# Designing a minibinder against protocatechuate 3,4-dioxygenase

The target is the alpha subunit of protocatechuate 3,4-dioxygenase from Streptosporangium.

Target sequence: MNAVQPTPSQTVGPFFGYALPYDQGPDLVAEGHPGAITVAGRVLDGAGEPVPDAMLELWLGETGTRRALDRTGEGVSGFGRCPTGADGSYRFRTARPAGPYLAMLVFARGLLRSVATRVYLQDGPDPLLDTLDPARRATLVAEPVGEGTYRFDVRLQGEGETVFLEF

Starting binder: GIYRIIVRVRVKRNGDVFKEFLELAANYFDVDAKIEIDKYLNVYIYGESEDEELLDQFLARIIFWAKQSGLEMKRLN

Here is the predicted structure of the unmutated complex.
Amino acid sequence: MNAVQPTPSQTVGPFFGYALPYDQGPDLVAEGHPGAITVAGRVLDGAGEPVPDAMLELWLGETGTRRALDRTGEGVSGFGRCPTGADGSYRFRTARPAGPYLAMLVFARGLLRSVATRVYLQDGPDPLLDTLDPARRATLVAEPVGEGTYRFDVRLQGEGETVFLEF
Amino acid sequence: GIYRIIVRVRVKRNGDVFKEFLELAANYFDVDAKIEIDKYLNVYIYGESEDEELLDQFLARIIFWAKQSGLEMKRLN
Repeated sequence: MNAVQPTPSQTVGPFFGYALPYDQGPDLVAEGHPGAITVAGRVLDGAGEPVPDAMLELWLGETGTRRALDRTGEGVSGFGRCPTGADGSYRFRTARPAGPYLAMLVFARGLLRSVATRVYLQDGPDPLLDTLDPARRATLVAEPVGEGTYRFDVRLQGEGETVFLEF
Repeated sequence: GIYRIIVRVRVKRNGDVFKEFLELAANYFDVDAKIEIDKYLNVYIYGESEDEELLDQFLARIIFWAKQSGLEMKRLN
């Protein structure tokens, strides 16, 4: 059975992590999970200032399921959420995706609507990346900054704005 | 028994990306989902589950995301 006890079901503003009844927050896998990676960065506005009131979701592909992951504490969550801190920072611990990227959603004050993006763990041939000039595609490629650690900043507007996928 | 939802969401572009997120959500909630996009970018979601609570959570996720994306949606059943 899922060992995580329900927390209060309501969502509380920019601190969604307090109230997520079935989510592990930003840790999609337990510490020590074989091959675990960290994806971390900051959410920045058009002036390059931190956005402390944002929420990110990271969606892991086919290897994660809610039910299979929770029974032993050794599973891989299919999804995680991380609110930004006062300095705009966020961090996820996850398994590596089966494909080239992790899917990400961003919710932030100052965004009229949520936006989608992709976190590519390395540059390479890709149907989306191949449509973008170098500066634009670079915004989708996380920077390796240590063993298993990737930096991915999200710039909501302005110079260096992250490529977003809108619906 | 088997519980079912049928939902339509109208997107303006990137239907394949929208479908990708729906598939990720369906997997997370253990929902058997068939997702079809027509030539007018109507996304039809046919979800089934033996677990009504998980299906309701999947539906709530679709509603939440459509609202946060400014998209028209309608439950058809």

Every structure and outcome here is a computational prediction, and none comes from an experiment.

## 1. L54E+G70Y

Q: With the starting binder as the reference, what does L54E+G70Y do, in helix 2 and the following loop?

A: It is expected to reduce affinity. Leu54 only grazes target Arg66, whereas Glu54 forms a salt bridge with target Arg67. Tyr70 finds no lasting partner, however, and binder Gln68 loses its hold on target Phe107 and Ser114. That loss may outweigh the new bridge, though neither substitution is tested alone.

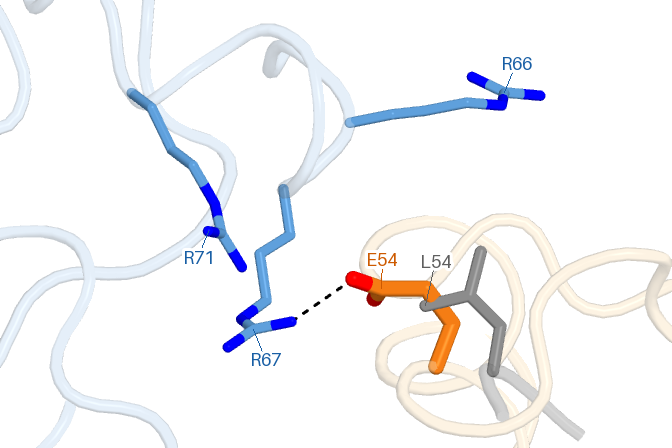
L54E beside target Arg66, Arg67 and Arg71, with the old side chain gray, the new one orange and the target's residues blue. Only one of the repeated predictions is pictured each time, with dashes for its possible hydrogen bonds; only those that persist from model to model count as bonds in the text.

## 2. G70I

Q: What about G70I alone in that loop?

A: Predicted binding is essentially unchanged. Gly70 brushes target Arg113, and Ile70 makes no stable contact. The binder shifts, trading some contacts for others, and the added side chain seems to contribute little.

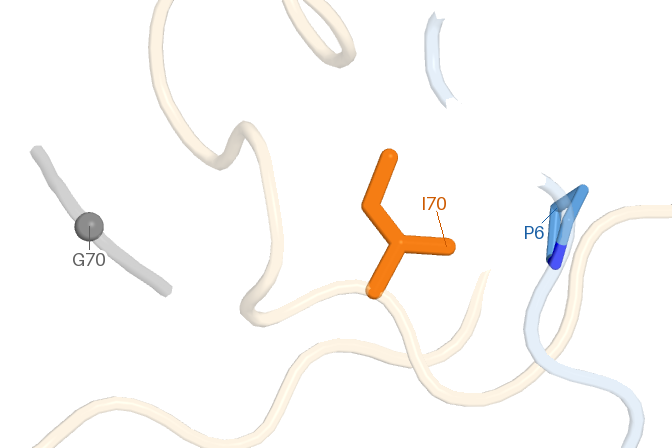
G70I near target Pro6, with the old binder laid onto the new pose.

## 3. F18N+Q68M

Q: How does F18N+Q68M fare, with one substitution in each helix?

A: It comes out far behind in the prediction. Phe18 rests against target Phe167, which Asn18 hardly reaches. Met68 keeps target Phe107 and adds Phe16 and Met55, but the backbone hydrogen bond to target Ser114 disappears. As the binder moves, its Val11 and Arg13 also leave Phe167. Uncovering that ring is a plausible cost.

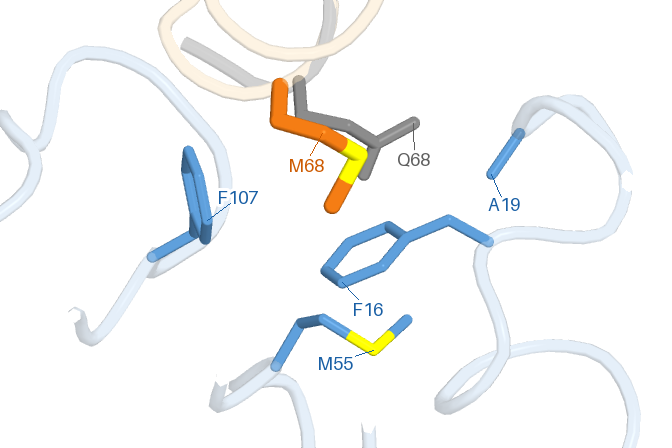
Q68M with target Phe16, Ala19, Met55 and Phe107, the old binder superimposed on the new pose.

## 4. L24V

Q: What happens with L24V in helix 1?

A: The mutant is a poorer predicted binder. Valine still meets target Trp59 and Gly61, but the binder repositions, separating its Glu20 from packing with target Tyr101 and its Phe21 from target Ala116. The shorter, beta-branched side chain probably fills this space less well than leucine.

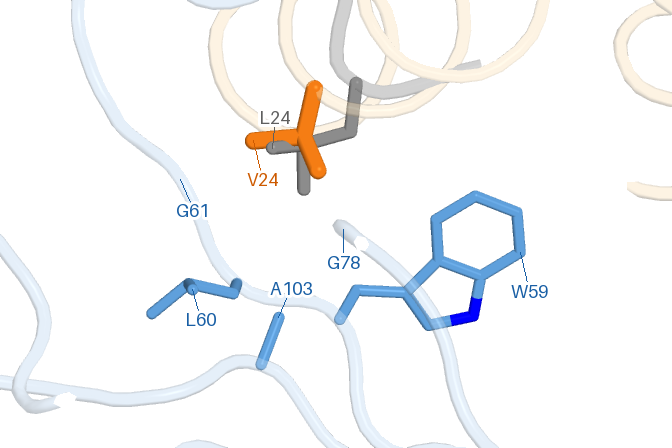
L24V among target Trp59, Leu60, Gly61, Gly78 and Ala103.

## 5. D30W

Q: Does D30W, in the loop after helix 1, make a difference?

A: It is about level with the reference by the score. Asp30 has no steady partner, while Trp30 leans on target Ala68. The pose changes and binder Phe29 leaves target Tyr22, so gain and loss may cancel.

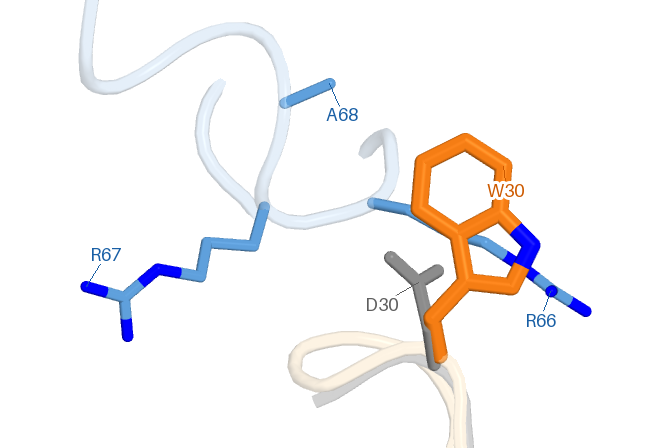
D30W near target Arg66, Arg67 and Ala68.

## 6. F18V+Q68N

Q: Where does F18V+Q68N land?

A: Expected affinity stays about the same. Val18 retains contact with target Phe167, and Asn68 preserves both the packing with target Phe107 and the backbone bond to Ser114. Compared with mutant 3, this suggests that smaller side chains are tolerated here when those interactions survive.

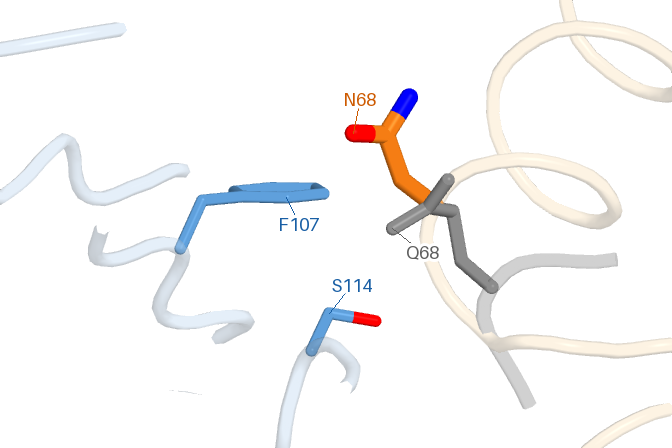
Q68N beside target Phe107 and Ser114.

## 7. L24F

Q: What follows from L24F in helix 1?

A: This substitution is expected to enhance affinity. Phe24 keeps leucine's contacts with target Trp59 and Gly61 and extends to Leu60 and Ala103, with nothing lost elsewhere. Valine, leucine and phenylalanine rank in order of size, suggesting a hydrophobic patch with room to fill. L24F is carried forward in the new reference.

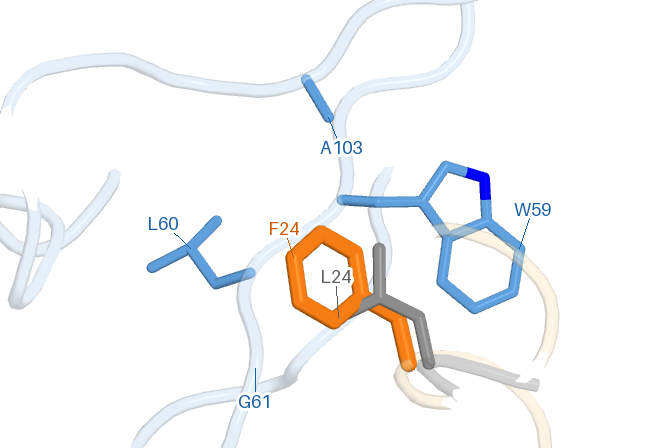
L24F against target Trp59, Leu60, Gly61 and Ala103.

## 8. F24T+Q68K

Q: How does F24T+Q68K compare with this reference?

A: It is far inferior by the score. Small, polar Thr24 gives up target Leu60 and Ala103, and binder Phe21 loses target Met104. Lys68 still engages target Phe107 and Ser114, although binder Ser69 loses its hydrogen bond to Ser114. The size trend points toward position 24, but lysine may share the blame.

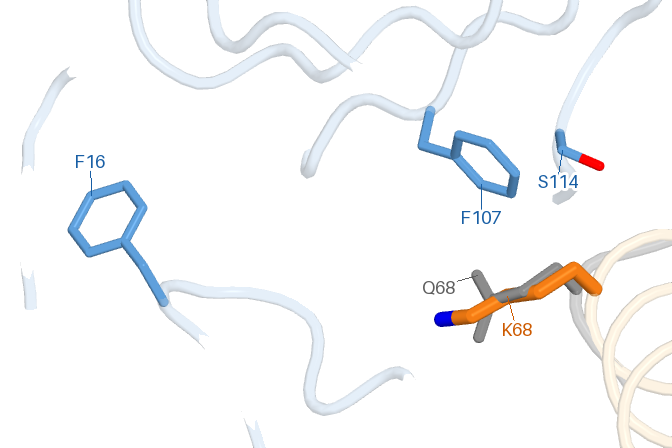
Q68K with target Phe16, Phe107 and Ser114.

## 9. Q57Y

Q: What is the effect of Q57Y in helix 2?

A: The mutant falls behind in the prediction. Gln57 hydrogen-bonds to target Arg66, whereas Tyr57 lies against target Phe15 and Pro21. Binder Phe21 and Ser69 also lose their respective links to target Met104 and Ser114. The new packing apparently fails to repay these losses.

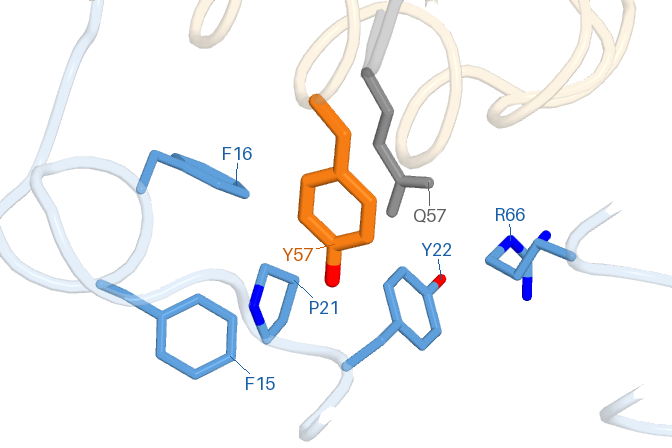
Q57Y among target Phe15, Phe16, Pro21, Tyr22 and Arg66.

## 10. N14Y+Y28R

Q: What does N14Y+Y28R do, in helix 1 and the loop before it?

A: It is expected to reduce affinity sharply. In the loop, Tyr14 adds contact with target Leu165 but lacks asparagine's hydrogen bond to the target's Glu166 backbone, and binder Arg13 loses packing nearby. In the helix, Arg28 keeps target Trp59 and Phe79 but loses Arg66 and Gly78. A positive charge may sit poorly near Arg66, though either substitution could be responsible.

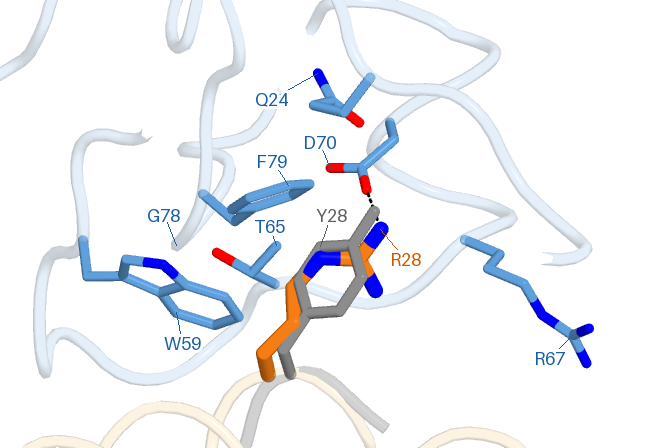
Y28R with target residues including Trp59, Arg67, Gly78 and Phe79.

## 11. Y28F

Q: And Y28F, which removes only a hydroxyl?

A: The prediction is roughly a tie. Phe28 keeps the packing with target Trp59, Arg66, Gly78 and Phe79 and adds Thr65, while the backbone bond to Arg66 is lost. The ring seems to matter more than the hydroxyl. The reference retains tyrosine.

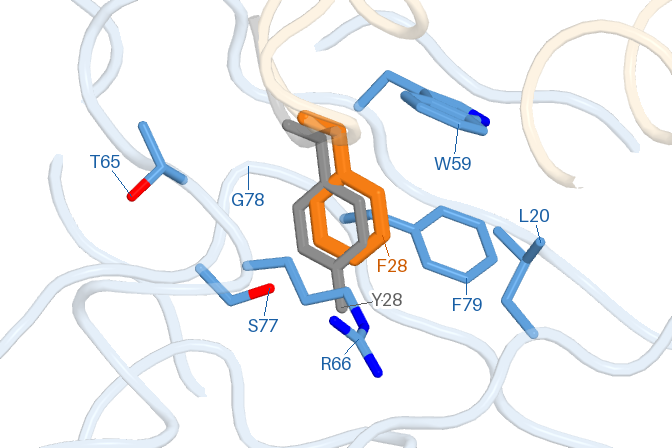
Y28F with target residues including Trp59, Thr65, Arg66, Gly78 and Phe79.

## 12. F21D+F24L

Q: How does F21D+F24L fare, on successive turns of helix 1?

A: It is a much poorer predicted binder. Phe21 spans target Trp59, Ala103, Met104, Leu105 and Ala116, and Asp21 exchanges all that for a salt bridge with target Arg118. Leu24 gives up target Leu60 and Ala103, undoing an earlier gain. Placing a carboxylate by this hydrophobic surface probably adds to the damage.

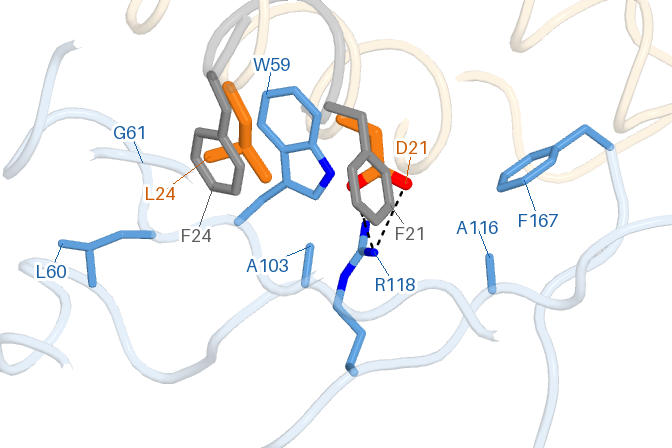
F21D+F24L with target residues including Trp59, Leu60, Ala103, Ala116 and Arg118.

## 13. R61E+S69F

Q: What comes of R61E+S69F, both in helix 2?

A: The pair comes out ahead in the prediction. Arg61 forms a salt bridge with target Glu57 but lies near target Arg81, a like charge. Glu61 reverses this, pairing with Arg81 while lying near Glu57, and still touches target Leu20 and Trp59.

Phe69 replaces serine's hydrogen bond to target Ser114 with packing across target Leu105, Phe107, Ser114, Val115 and Phe167. Covering this largely hydrophobic patch is a plausible benefit, but the two substitutions' contributions cannot be separated. Both join L24F in the reference.

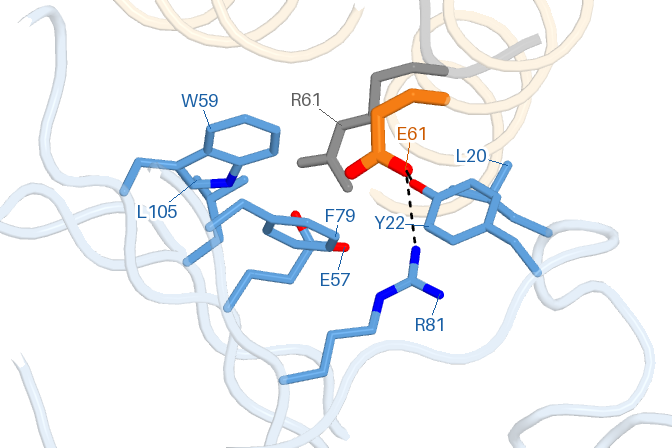
R61E with target residues including Leu20, Glu57, Trp59 and Arg81.

## 14. L54W

Q: Does L54W in helix 2 change matters?

A: Predicted affinity holds about steady. Leu54 now lies along target Arg66 and Arg67, while Trp54 meets only Arg66. The extra bulk appears to buy nothing, and leucine stays.

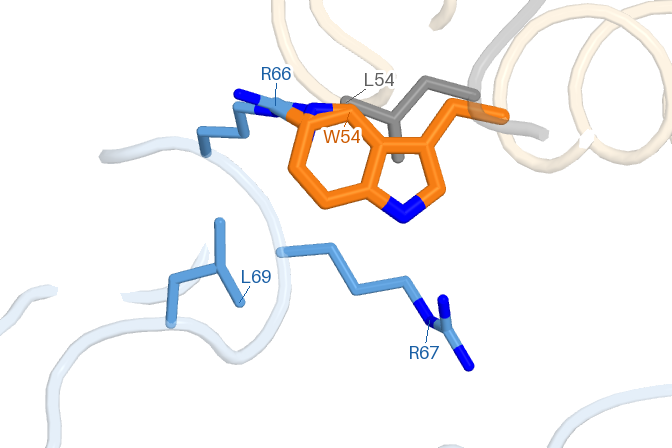
L54W beside target Arg66, Arg67 and Leu69.

## 15. E61F

Q: What happens with E61F in the same helix?

A: A large drop in affinity is expected. Phe61 keeps target Trp59 but loses Leu20 and the salt bridge to Arg81, and binder Glu20, Phe21 and Ala25 each lose a packing contact. This site, with its charged target residues, seems to prefer a side chain that can form a salt bridge. The result favors glutamate over phenylalanine without settling glutamate against arginine.

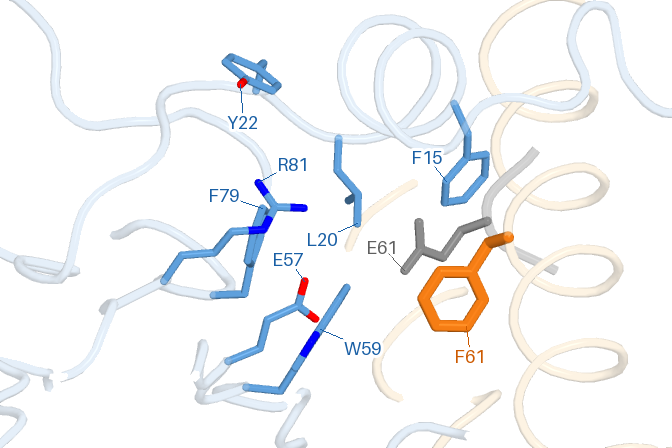
E61F with target residues including Leu20, Glu57, Trp59 and Arg81.

## The resulting design and what the target wants

The best design is L24F+R61E+S69F, a far better predicted binder than the start, with a confidently modelled interface.

Final sequence: GIYRIIVRVRVKRNGDVFKEFLEFAANYFDVDAKIEIDKYLNVYIYGESEDEELLDQFLAEIIFWAKQFGLEMKRLN

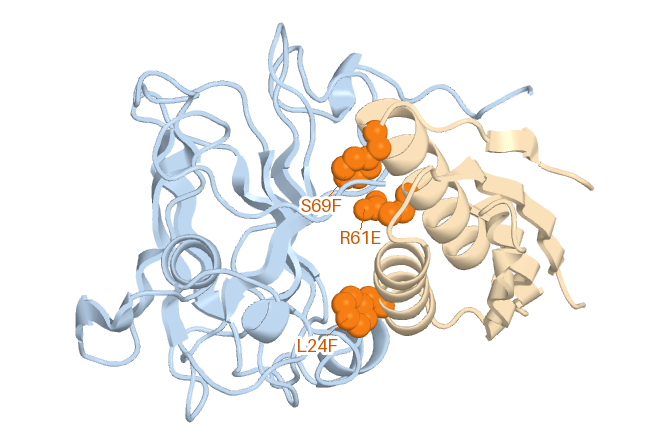
The whole final complex, with the target pale blue, the binder pale orange and the side chains of L24F+R61E+S69F as orange spheres.

The predictions favor aromatic side chains at binder positions 21, 24 and 28, gathered around target Trp59. The evidence is cleanest at 24, where phenylalanine outranks leucine and leucine outranks valine. At 28, tyrosine and phenylalanine serve about equally.

On helix 2, they favor Glu61 facing target Arg81 together with Phe69 on the target's Leu105, Phe107 and Phe167 patch. Binder Val11, Val17, Phe18 and Leu71 also surround Phe167, and position 18 appears to want a hydrophobic residue. Polar links complete the interface: binder Arg13 and Asn14 to target Glu166, and binder Glu20 to target Tyr101 and Arg118.

The predictions argue against shrinking binder position 24, or placing tyrosine at 57 or phenylalanine at 61. Less directly, since the evidence comes from paired substitutions, they disfavor asparagine at 18 and charges at 21 or 28. Extra bulk at 30, 54 or 70 brings no predicted gain, so large rings seem best placed where they extend the binder's existing hydrophobic contact with the target.